# Mutating a minibinder against a Comamonas TlpA family protein

The target is a TlpA disulfide reductase family protein from Comamonas, and the binder is a 71-residue minibinder with four helices.

Target sequence: MSERQAFSKDRRRWMAGGLGLAAAAGGAWLGWSQLEGATGNDEAIDAFWGLQLAQPDGVPLSLASLRGRPLLVNFWATWCPPCVRELPMINRFAQEQATRGAHAIQVLGIAVDQAAAVNKWLARQPLDFPVVLAGAGGVTLTRSLGNINGGLPFTILLDAKGKAQQRKIGELSQQDLEQWAAWT

Starting design: DYEKYVKRMLELANKYEDSDDLDEPIENAYEDYLIEHGLSEEKVDKFLKEAEKADSQYEIYQLMKEFIDNQ

The two are predicted to dock like this:
Amino acid sequence: MSERQAFSKDRRRWMAGGLGLAAAAGGAWLGWSQLEGATGNDEAIDAFWGLQLAQPDGVPLSLASLRGRPLLVNFWATWCPPCVRELPMINRFAQEQATRGAHAIQVLGIAVDQAAAVNKWLARQPLDFPVVLAGAGGVTLTRSLGNINGGLPFTILLDAKGKAQQRKIGELSQQDLEQWAAWT
Amino acid sequence: DYEKYVKRMLELANKYEDSDDLDEPIENAYEDYLIEHGLSEEKVDKFLKEAEKADSQYEIYQLMKEFIDNQ
């Protein structure tokens, strides 16, 4: 009992859960059907920019509104321990980028999760970048962007012209972020 | 398949949405998943320790399959 608790204290408990299926805005449904035939190519990336996904409070976000500047997209879930383990580092990266003005890399979180779980998580562990919901269908979305096994976390860097430049399946390192930032 | 696994994890974690702890729902969901597949509490504890090293949820899924298949 106490050994198990002591064992997990320093890394924080690594799991959190969510409700079932994704809540999707109407735009997300249309965008999904356009993405199914594509795999990490320019057409799939262009279709990605056409998506509208709900924020945890239900307000839709058009991904096209983030076009024109570099964008780091992190696919995560509250039930995904390696995802939540990397969030503090990604959040520090977002904070550092916010001081760079027009050259800053924007950060977007796409949760393969439900609003209730994400809201509970964010109330306890706030993030300084926007989060939108893709629900369970987010696995298919990551595959269309070149994530061949559909695993989380998945991170993709899009340039100011909206083209994919970097992808990583699995947990990011500080070195990954430094290299990606130097690319821009 | 991995997509069915993800859907099941969302369902199991939902059982614990009222927890005051951020990590407890997922730990319990993993435990429930493995127990419903016949693993003993001892093997579940071993799994959770090994799963800490995973860099992706797909690796955790593969580790779960390994534990289930080797029981």
């Amino acid at each position: 009992m106490s050994e198990r608790q002591a064992f997990s204290k320093d890394r924080r408990r690594w799991m959190a859960g969510g409700l079932g299926l994704a809540a999707a805005a109407g735009g997300a449904w249309l965008g999904w059907s356009q993405l199914e035939g594509a795999t990490g190519n320019d057409e799939a990336i262009d279709a990605f920019w056409g998506l509208q996904l709900a924020q945890p409070d239900g307000v839709p976000l058009s991904l096209a509104s983030l076009r024109g500047r570099p964008l780091l997209v992190n696919f995560w879930a509250t039930w995904c321990p390696p995802c939540v383990r990397e969030l503090p580092m990604i959040n520090r990266f977002a904070q550092e980028q916010a001081t760079r003005g027009a050259h800053a890399i924007q950060v977007l979180g796409i949760a393969v999760d439900q609003a209730a779980a994400v809201n509970k998580w964010l109330a306890r562990q706030p993030l300084d970048f926007p989060v939108v919901l893709a629900g369970a269908g987010g696995v298919t979305l990551t595959r269309s962007l070149g994530n061949i096994n559909g695993g989380l976390p998945f991170t993709i860097l899009l340039d100011a012209k909206g083209k994919a430049q970097q992808r990583k399946i699995g947990e990011l390192s500080q070195q990954d972020l430094e290299q990606w930032a130097a690319w821009t | 398949d991995y997509e069915k696994y993800v859907k099941r994890m969302l369902e199991l974690a939902n059982k614990y949405e009222d927890s005051d702890d951020l990590d407890e729902p997922i730990e319990n969901a993993y435990e429930d998943y493995l127990i419903e597949h016949g693993l003993s509490e001892e093997k579940v504890d071993k799994f959770l320790k090994e799963a800490e090293k995973a860099d992706s949820q797909y690796e955790i899924y593969q580790l779960m399959k390994e534990f289930i298949d080797n029981q």

All structures and effects described here come from computational prediction, not measurement.

The binder's first helix lays Y2, E3, V6 and L10 across a target surface that includes W79, A136 and V139. The following loop hydrogen-bonds through its backbone to target K120 and R124, and I26 and Y30 of helix 2 rest on target P81. Farther along, the backbones of binder A54, D55 and Q57 bond to target R85, E171 and L152, respectively.

Each mutant is built from, and compared with, the best design so far, called the template.

## N14D+D55K+Q57M

Binder N14 in helix 1 has no steady contact, D55 lies near the like-charged target E171, and Q57 touches target W79 and L152. Upon mutation, the complex is predicted to form less readily. No reliable pose emerges, so contacts cannot explain the loss, and the starting design remains the template.

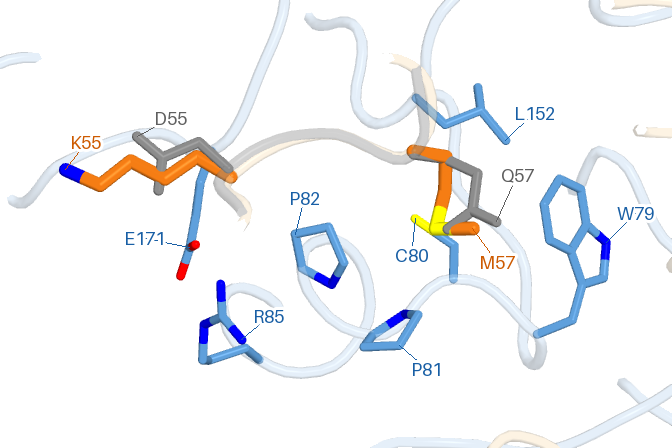
D55K and Q57M, laid onto the earlier pose near target W79, L152 and E171, with old side chains gray, new ones orange and target residues blue. The close-ups each come from a single predicted structure, whose polar contacts are dashed; the text goes by what most predictions agree on, which may be fewer bonds.

## A54I

Binder A54, in the loop before helix 4, bonds through its backbone to target R85. A54I appears beneficial to predicted binding and joins the template. The bond persists while the pose shifts, bringing binder I60 against target P82, so the larger side chain may help indirectly.

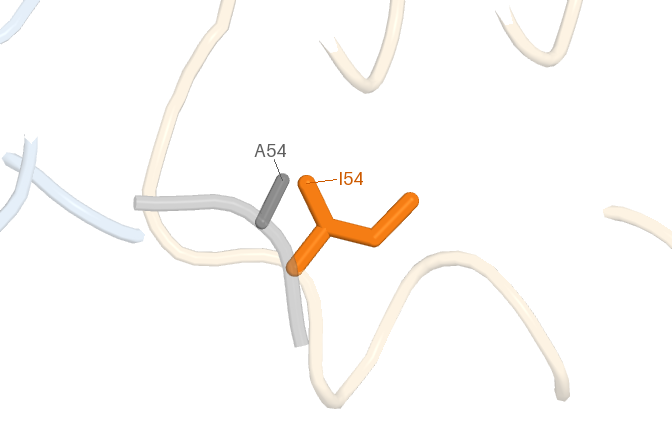
A54I, with no target residue close enough to draw.

## L22P

Binder L22, in the loop before helix 2, leans on target R124. The L22P mutant is predicted to bind worse and is dropped. Proline touches target W121 and R124, but the pose shifts. Its rigid ring may suit the loop poorly in this template.

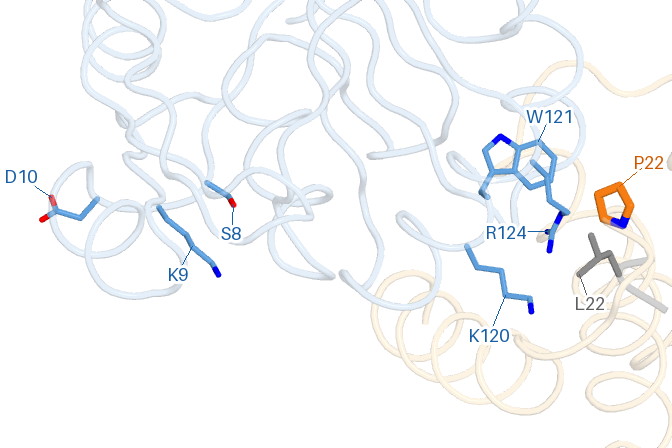
L22P near target K120, W121 and R124.

## L10I

Binder L10 in helix 1 sits against target W79, D113 and A136. After L10I, the predicted affinity is higher, and the mutation is kept. Isoleucine adds target V112 and Q114 to those contacts, while binder A13 reaches target W79 and binder Y2 and N14 gain hydrogen bonds. Branching close to the backbone probably fits this patch well.

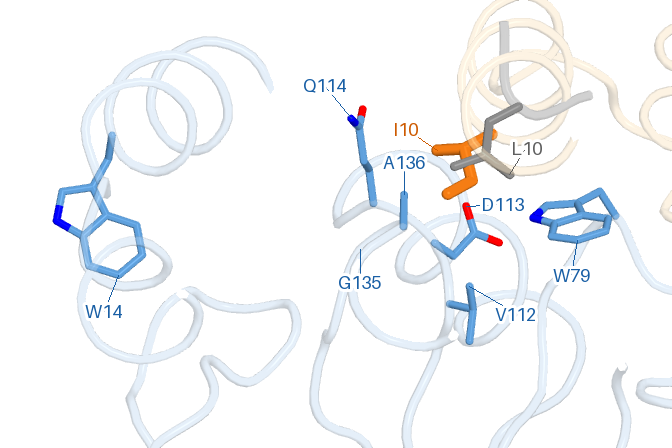
L10I among target W79, V112, D113, Q114 and A136.

## E17A

Binder E17, in the loop after helix 1, only grazes target A116, A117 and K120. The expected effect of E17A is stronger binding, so it enters the template. Alanine settles on A116 and its backbone bonds to K120, suggesting that a short side chain lets the loop approach.

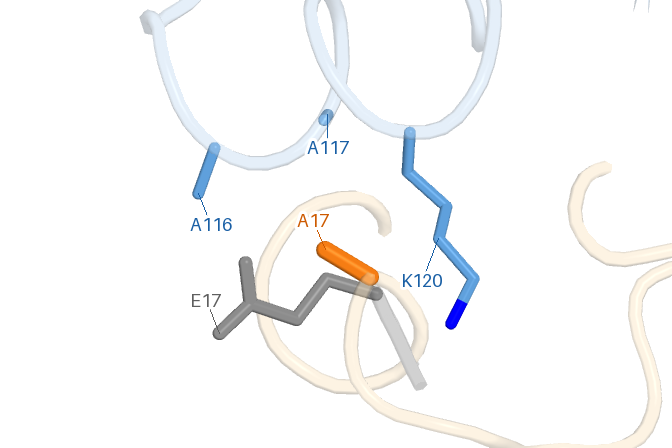
E17A beside target A116, A117 and K120.

## D55S+Q57S

Binder D55 and Q57, around the start of helix 4, pair backbone to backbone with target E171 and L152. Upon mutation, the modelled complex forms more readily, and both serines are kept. The pairings survive, S55 packs against E171, and S57 adds a hydrogen bond to the L152 backbone. That bond or the removal of an acid near E171 could explain the gain, but neither mutation is tested alone.

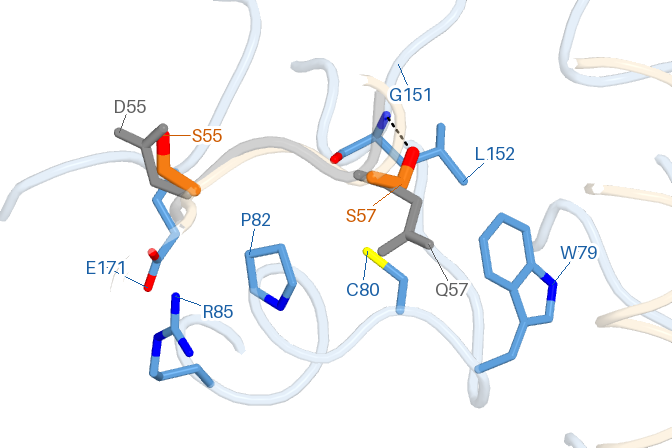
D55S and Q57S near target W79, L152 and E171, with the old binder laid onto the new pose.

## I10M+L22P+E31K

Binder I10 fills the patch beside target W79, L22 touches target R124, and E31 in helix 2 forms a salt bridge with target R11. This mutant is predicted to bind no differently, so the template stands. Methionine trades target V112 and Q114 for G135, proline hardly reaches R124, and the bridge disappears. Opposing effects could be hidden here.

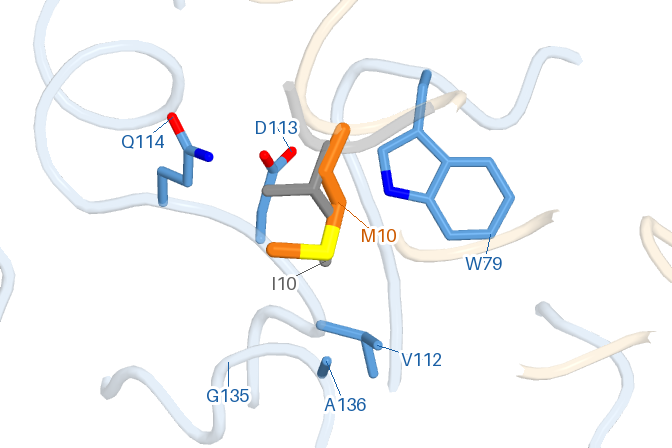
I10M among target W79, D113, G135 and A136.

## E24K

Binder E24 in helix 2 forms a salt bridge with target R12. E24K appears inconsequential for predicted binding and is not kept. Lysine finds no steady partner, which suggests that the bridge contributes little.

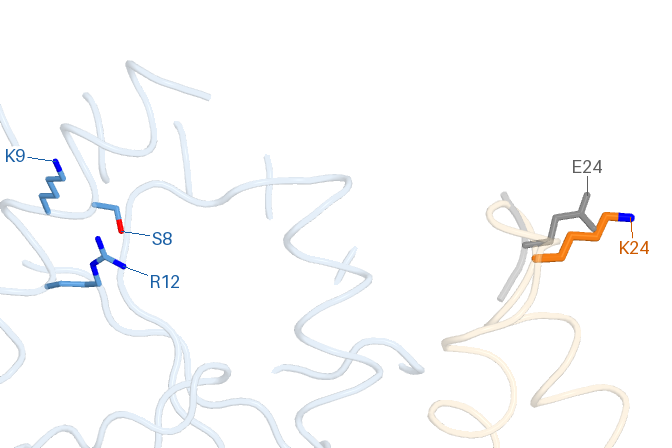
E24K near target S8, K9 and R12.

## E24M+I26L+N28H

In binder helix 2, E24 pairs with target R12, I26 touches target M15, T78, W79 and P81, and N28 has no lasting contact. After these mutations, the computed affinity is about the same, and the template stays. Of the new residues, only L26 meets the target, at W79. Gains elsewhere, including a bond from binder N14 to target D113, may compensate.

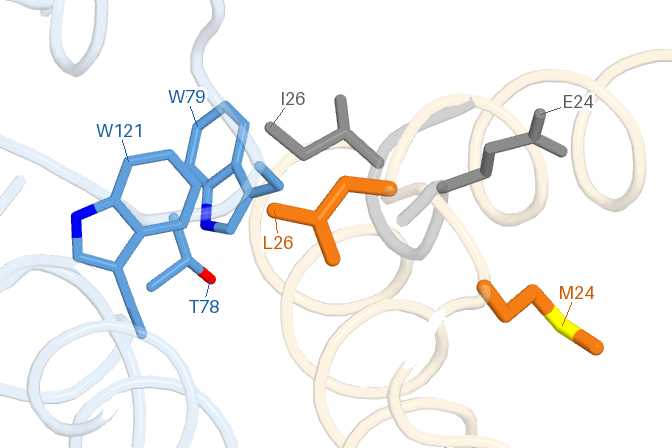
I26L and E24M with target T78, W79 and W121, the old binder laid onto the new pose.

## E3H

Binder E3 in helix 1 makes a salt bridge with target R143. With E3H, binding is expected to get neither stronger nor weaker, so E3 stays. Histidine rests on target V139, perhaps exchanging one modest contact for another.

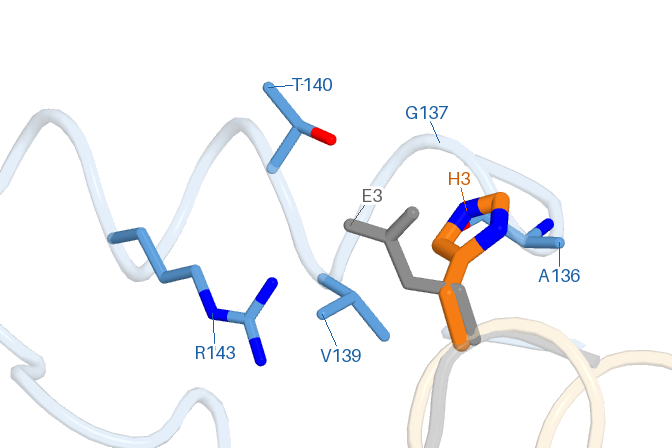
E3H near target V139 and R143.

## I10F

Binder I10 contacts target W79, V112, D113, Q114 and A136. Upon I10F, the complex is predicted to form less readily, and isoleucine stays. Phenylalanine keeps those partners and adds G135, yet binder K7 loses target A136 and binder Y30 loses its bond to the target W79 backbone. The bulky ring probably props its neighbors away from the surface.

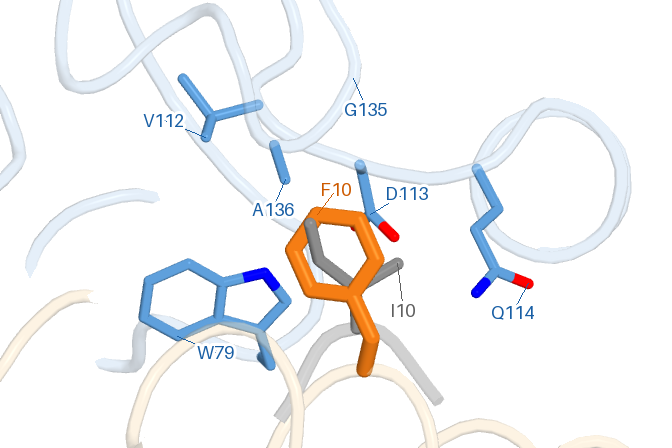
I10F among target W79, V112, G135 and A136.

## Y5F+V6L+S56T

In binder helix 1, Y5 skims target W79, and V6 presses on target W79 and V139. Binder loop residue S56 brushes target P82, G151 and L152. The mutant is predicted to bind about as well and is set aside. F5 and L6 keep similar contacts and T56 reaches target I169, possibly offsetting lost packing by binder Y2 and the lost backbone bond of binder S55.

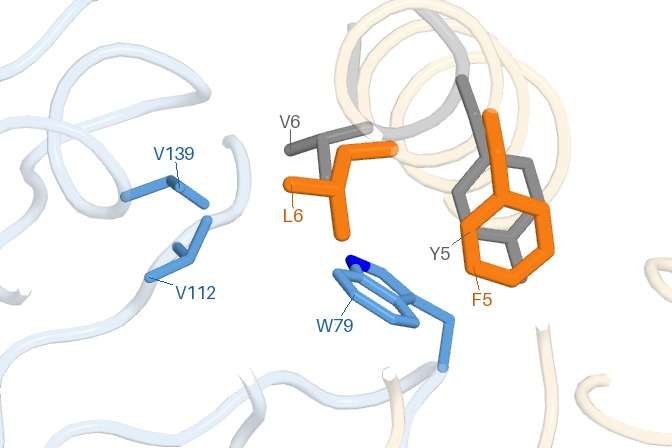
V6L and Y5F near target W79, V112 and V139.

## I26T+E52I

Binder I26 lies against target M15, T78, W79 and P81, while E52 in helix 3 touches target W14 and bonds through its backbone to target R85. The pair appears inconsequential for modelled binding and is not adopted. Threonine keeps W79 and P81 and bonds to the T78 backbone. I52 preserves its predecessor's contacts, which presumably need no charge.

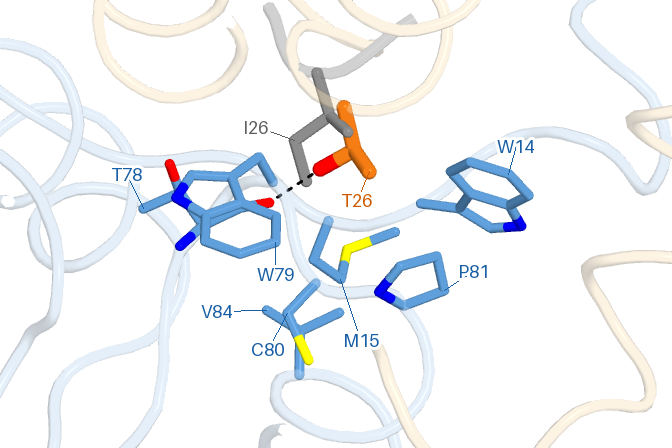
I26T beside target T78, W79 and P81.

## N14D+E27R+I54L

Binder N14 bonds to the target A117 backbone, E27 in helix 2 touches target R11 and W14, and the I54 backbone bonds to target R85. After these mutations, the predicted affinity is higher, and all three enter the template. Both bonds remain, R27 has no steady partner, and the backbone of binder D20 gains a bond to target R124. The contacts do not reveal which mutation is responsible.

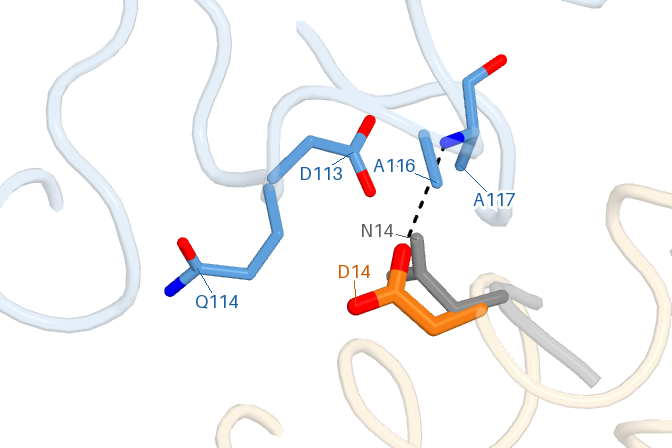
N14D near target D113, Q114, A116 and A117.

## Y30R

Binder Y30 in helix 2 covers target P81 and bonds to the target W79 backbone. The expected effect of Y30R is weaker binding, so tyrosine stays. Arginine still touches P81 but lacks the bond, and binder S19 lets go of target R124. A charged side chain may be a poor match for this nonpolar spot.

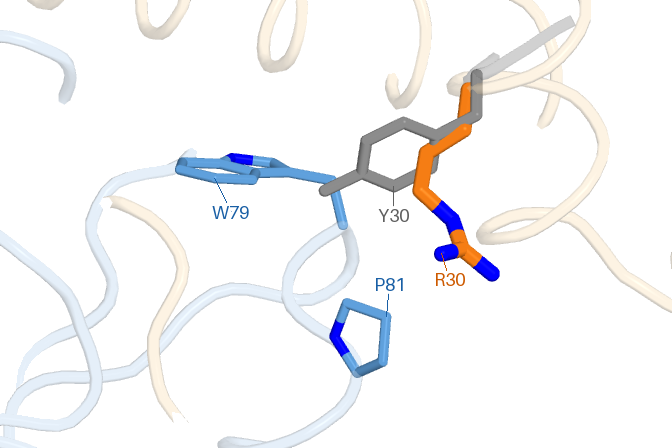
Y30R beside target W79 and P81.

## S19A

Binder loop residue S19 bonds through its backbone to target R124. Upon S19A, the modelled complex forms about as readily, and the template is unchanged. Alanine makes no lasting contact, so the bond seems dispensable, perhaps because binder D20 also holds R124.

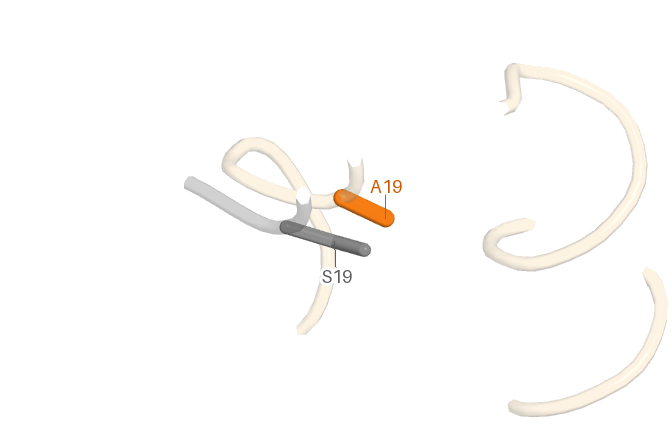
S19A, with no target residue near enough to show.

## Y5V+I10F

Binder Y5 lightly touches target W79, and I10 occupies the adjoining patch. This mutant is predicted to bind worse and is discarded. Valine makes no steady contact and phenylalanine again adds target G135, while binder K7 and D14 lose target A136 and A117, respectively. The resemblance to I10F alone points to crowding by the ring.

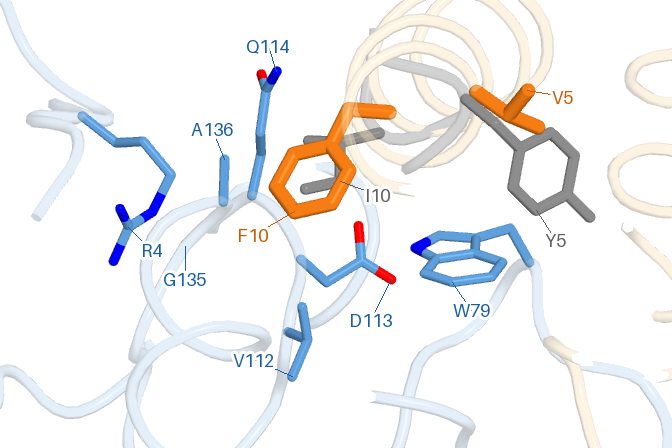
I10F and Y5V near target W79, G135 and A136.

## D18V+I26S+Y30L

Binder loop residue D18 grazes target K120, I26 now only skims the area around target W79, and Y30 engages target W79 and P81. The combination appears inconsequential for predicted binding and is not kept. V18 has no steady contact, S26 meets W79 and P81, and the loop's hydrogen bonds rearrange. L30 holds P81 without bonding to W79, suggesting that nonpolar packing there may suffice.

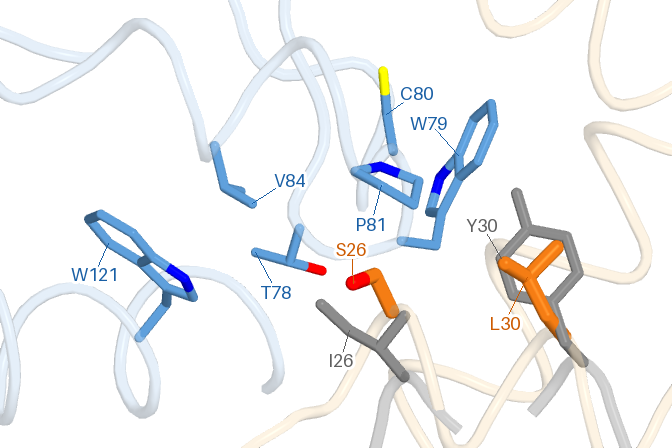
I26S and Y30L near target T78, W79 and P81.

## The final design

The best design carries L10I+N14D+E17A+E27R+A54L+D55S+Q57S. It is predicted to bind far better than the start, and its interface is modelled with confidence.

Final sequence: DYEKYVKRMIELADKYADSDDLDEPIRNAYEDYLIEHGLSEEKVDKFLKEAEKLSSSYEIYQLMKEFIDNQ

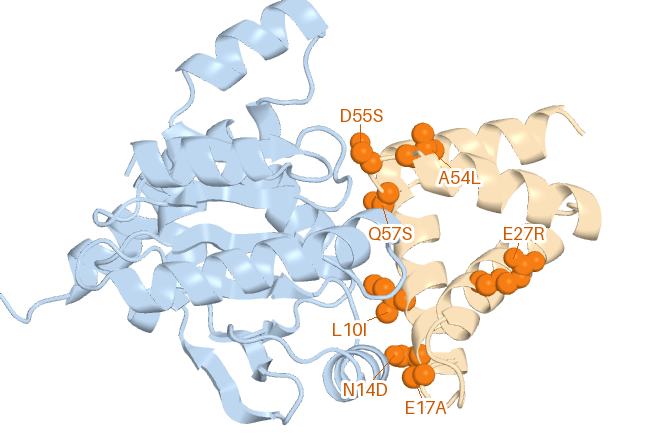
The final complex, with the target pale blue, the binder pale orange and side chains that differ from the start as orange spheres.

## What this target wants

The predictions favor nonpolar packing around target W79, supplied by binder V6, M9, I10 and A13, and on target P81 and P82, supplied by binder Y30 and I60. Isoleucine is favored at binder position 10, with methionine tolerated in combination. Position 30 suits tyrosine, or leucine in combination.

Around this core, the predictions favor hydrogen bonds involving the backbone, at target R85, R124, L152 and E171. They prefer small side chains at binder 17 (alanine) and at 55 and 57 (serines, tested together), and a larger aliphatic one at 54. The salt bridges to target R11, R12 and R143 appear dispensable.

The predictions disfavor phenylalanine at binder 10, arginine at 30, proline at 22 when introduced alone, and the combination N14D+D55K+Q57M. A side chain that touches more of this target can still lower predicted affinity, probably by displacing its neighbors.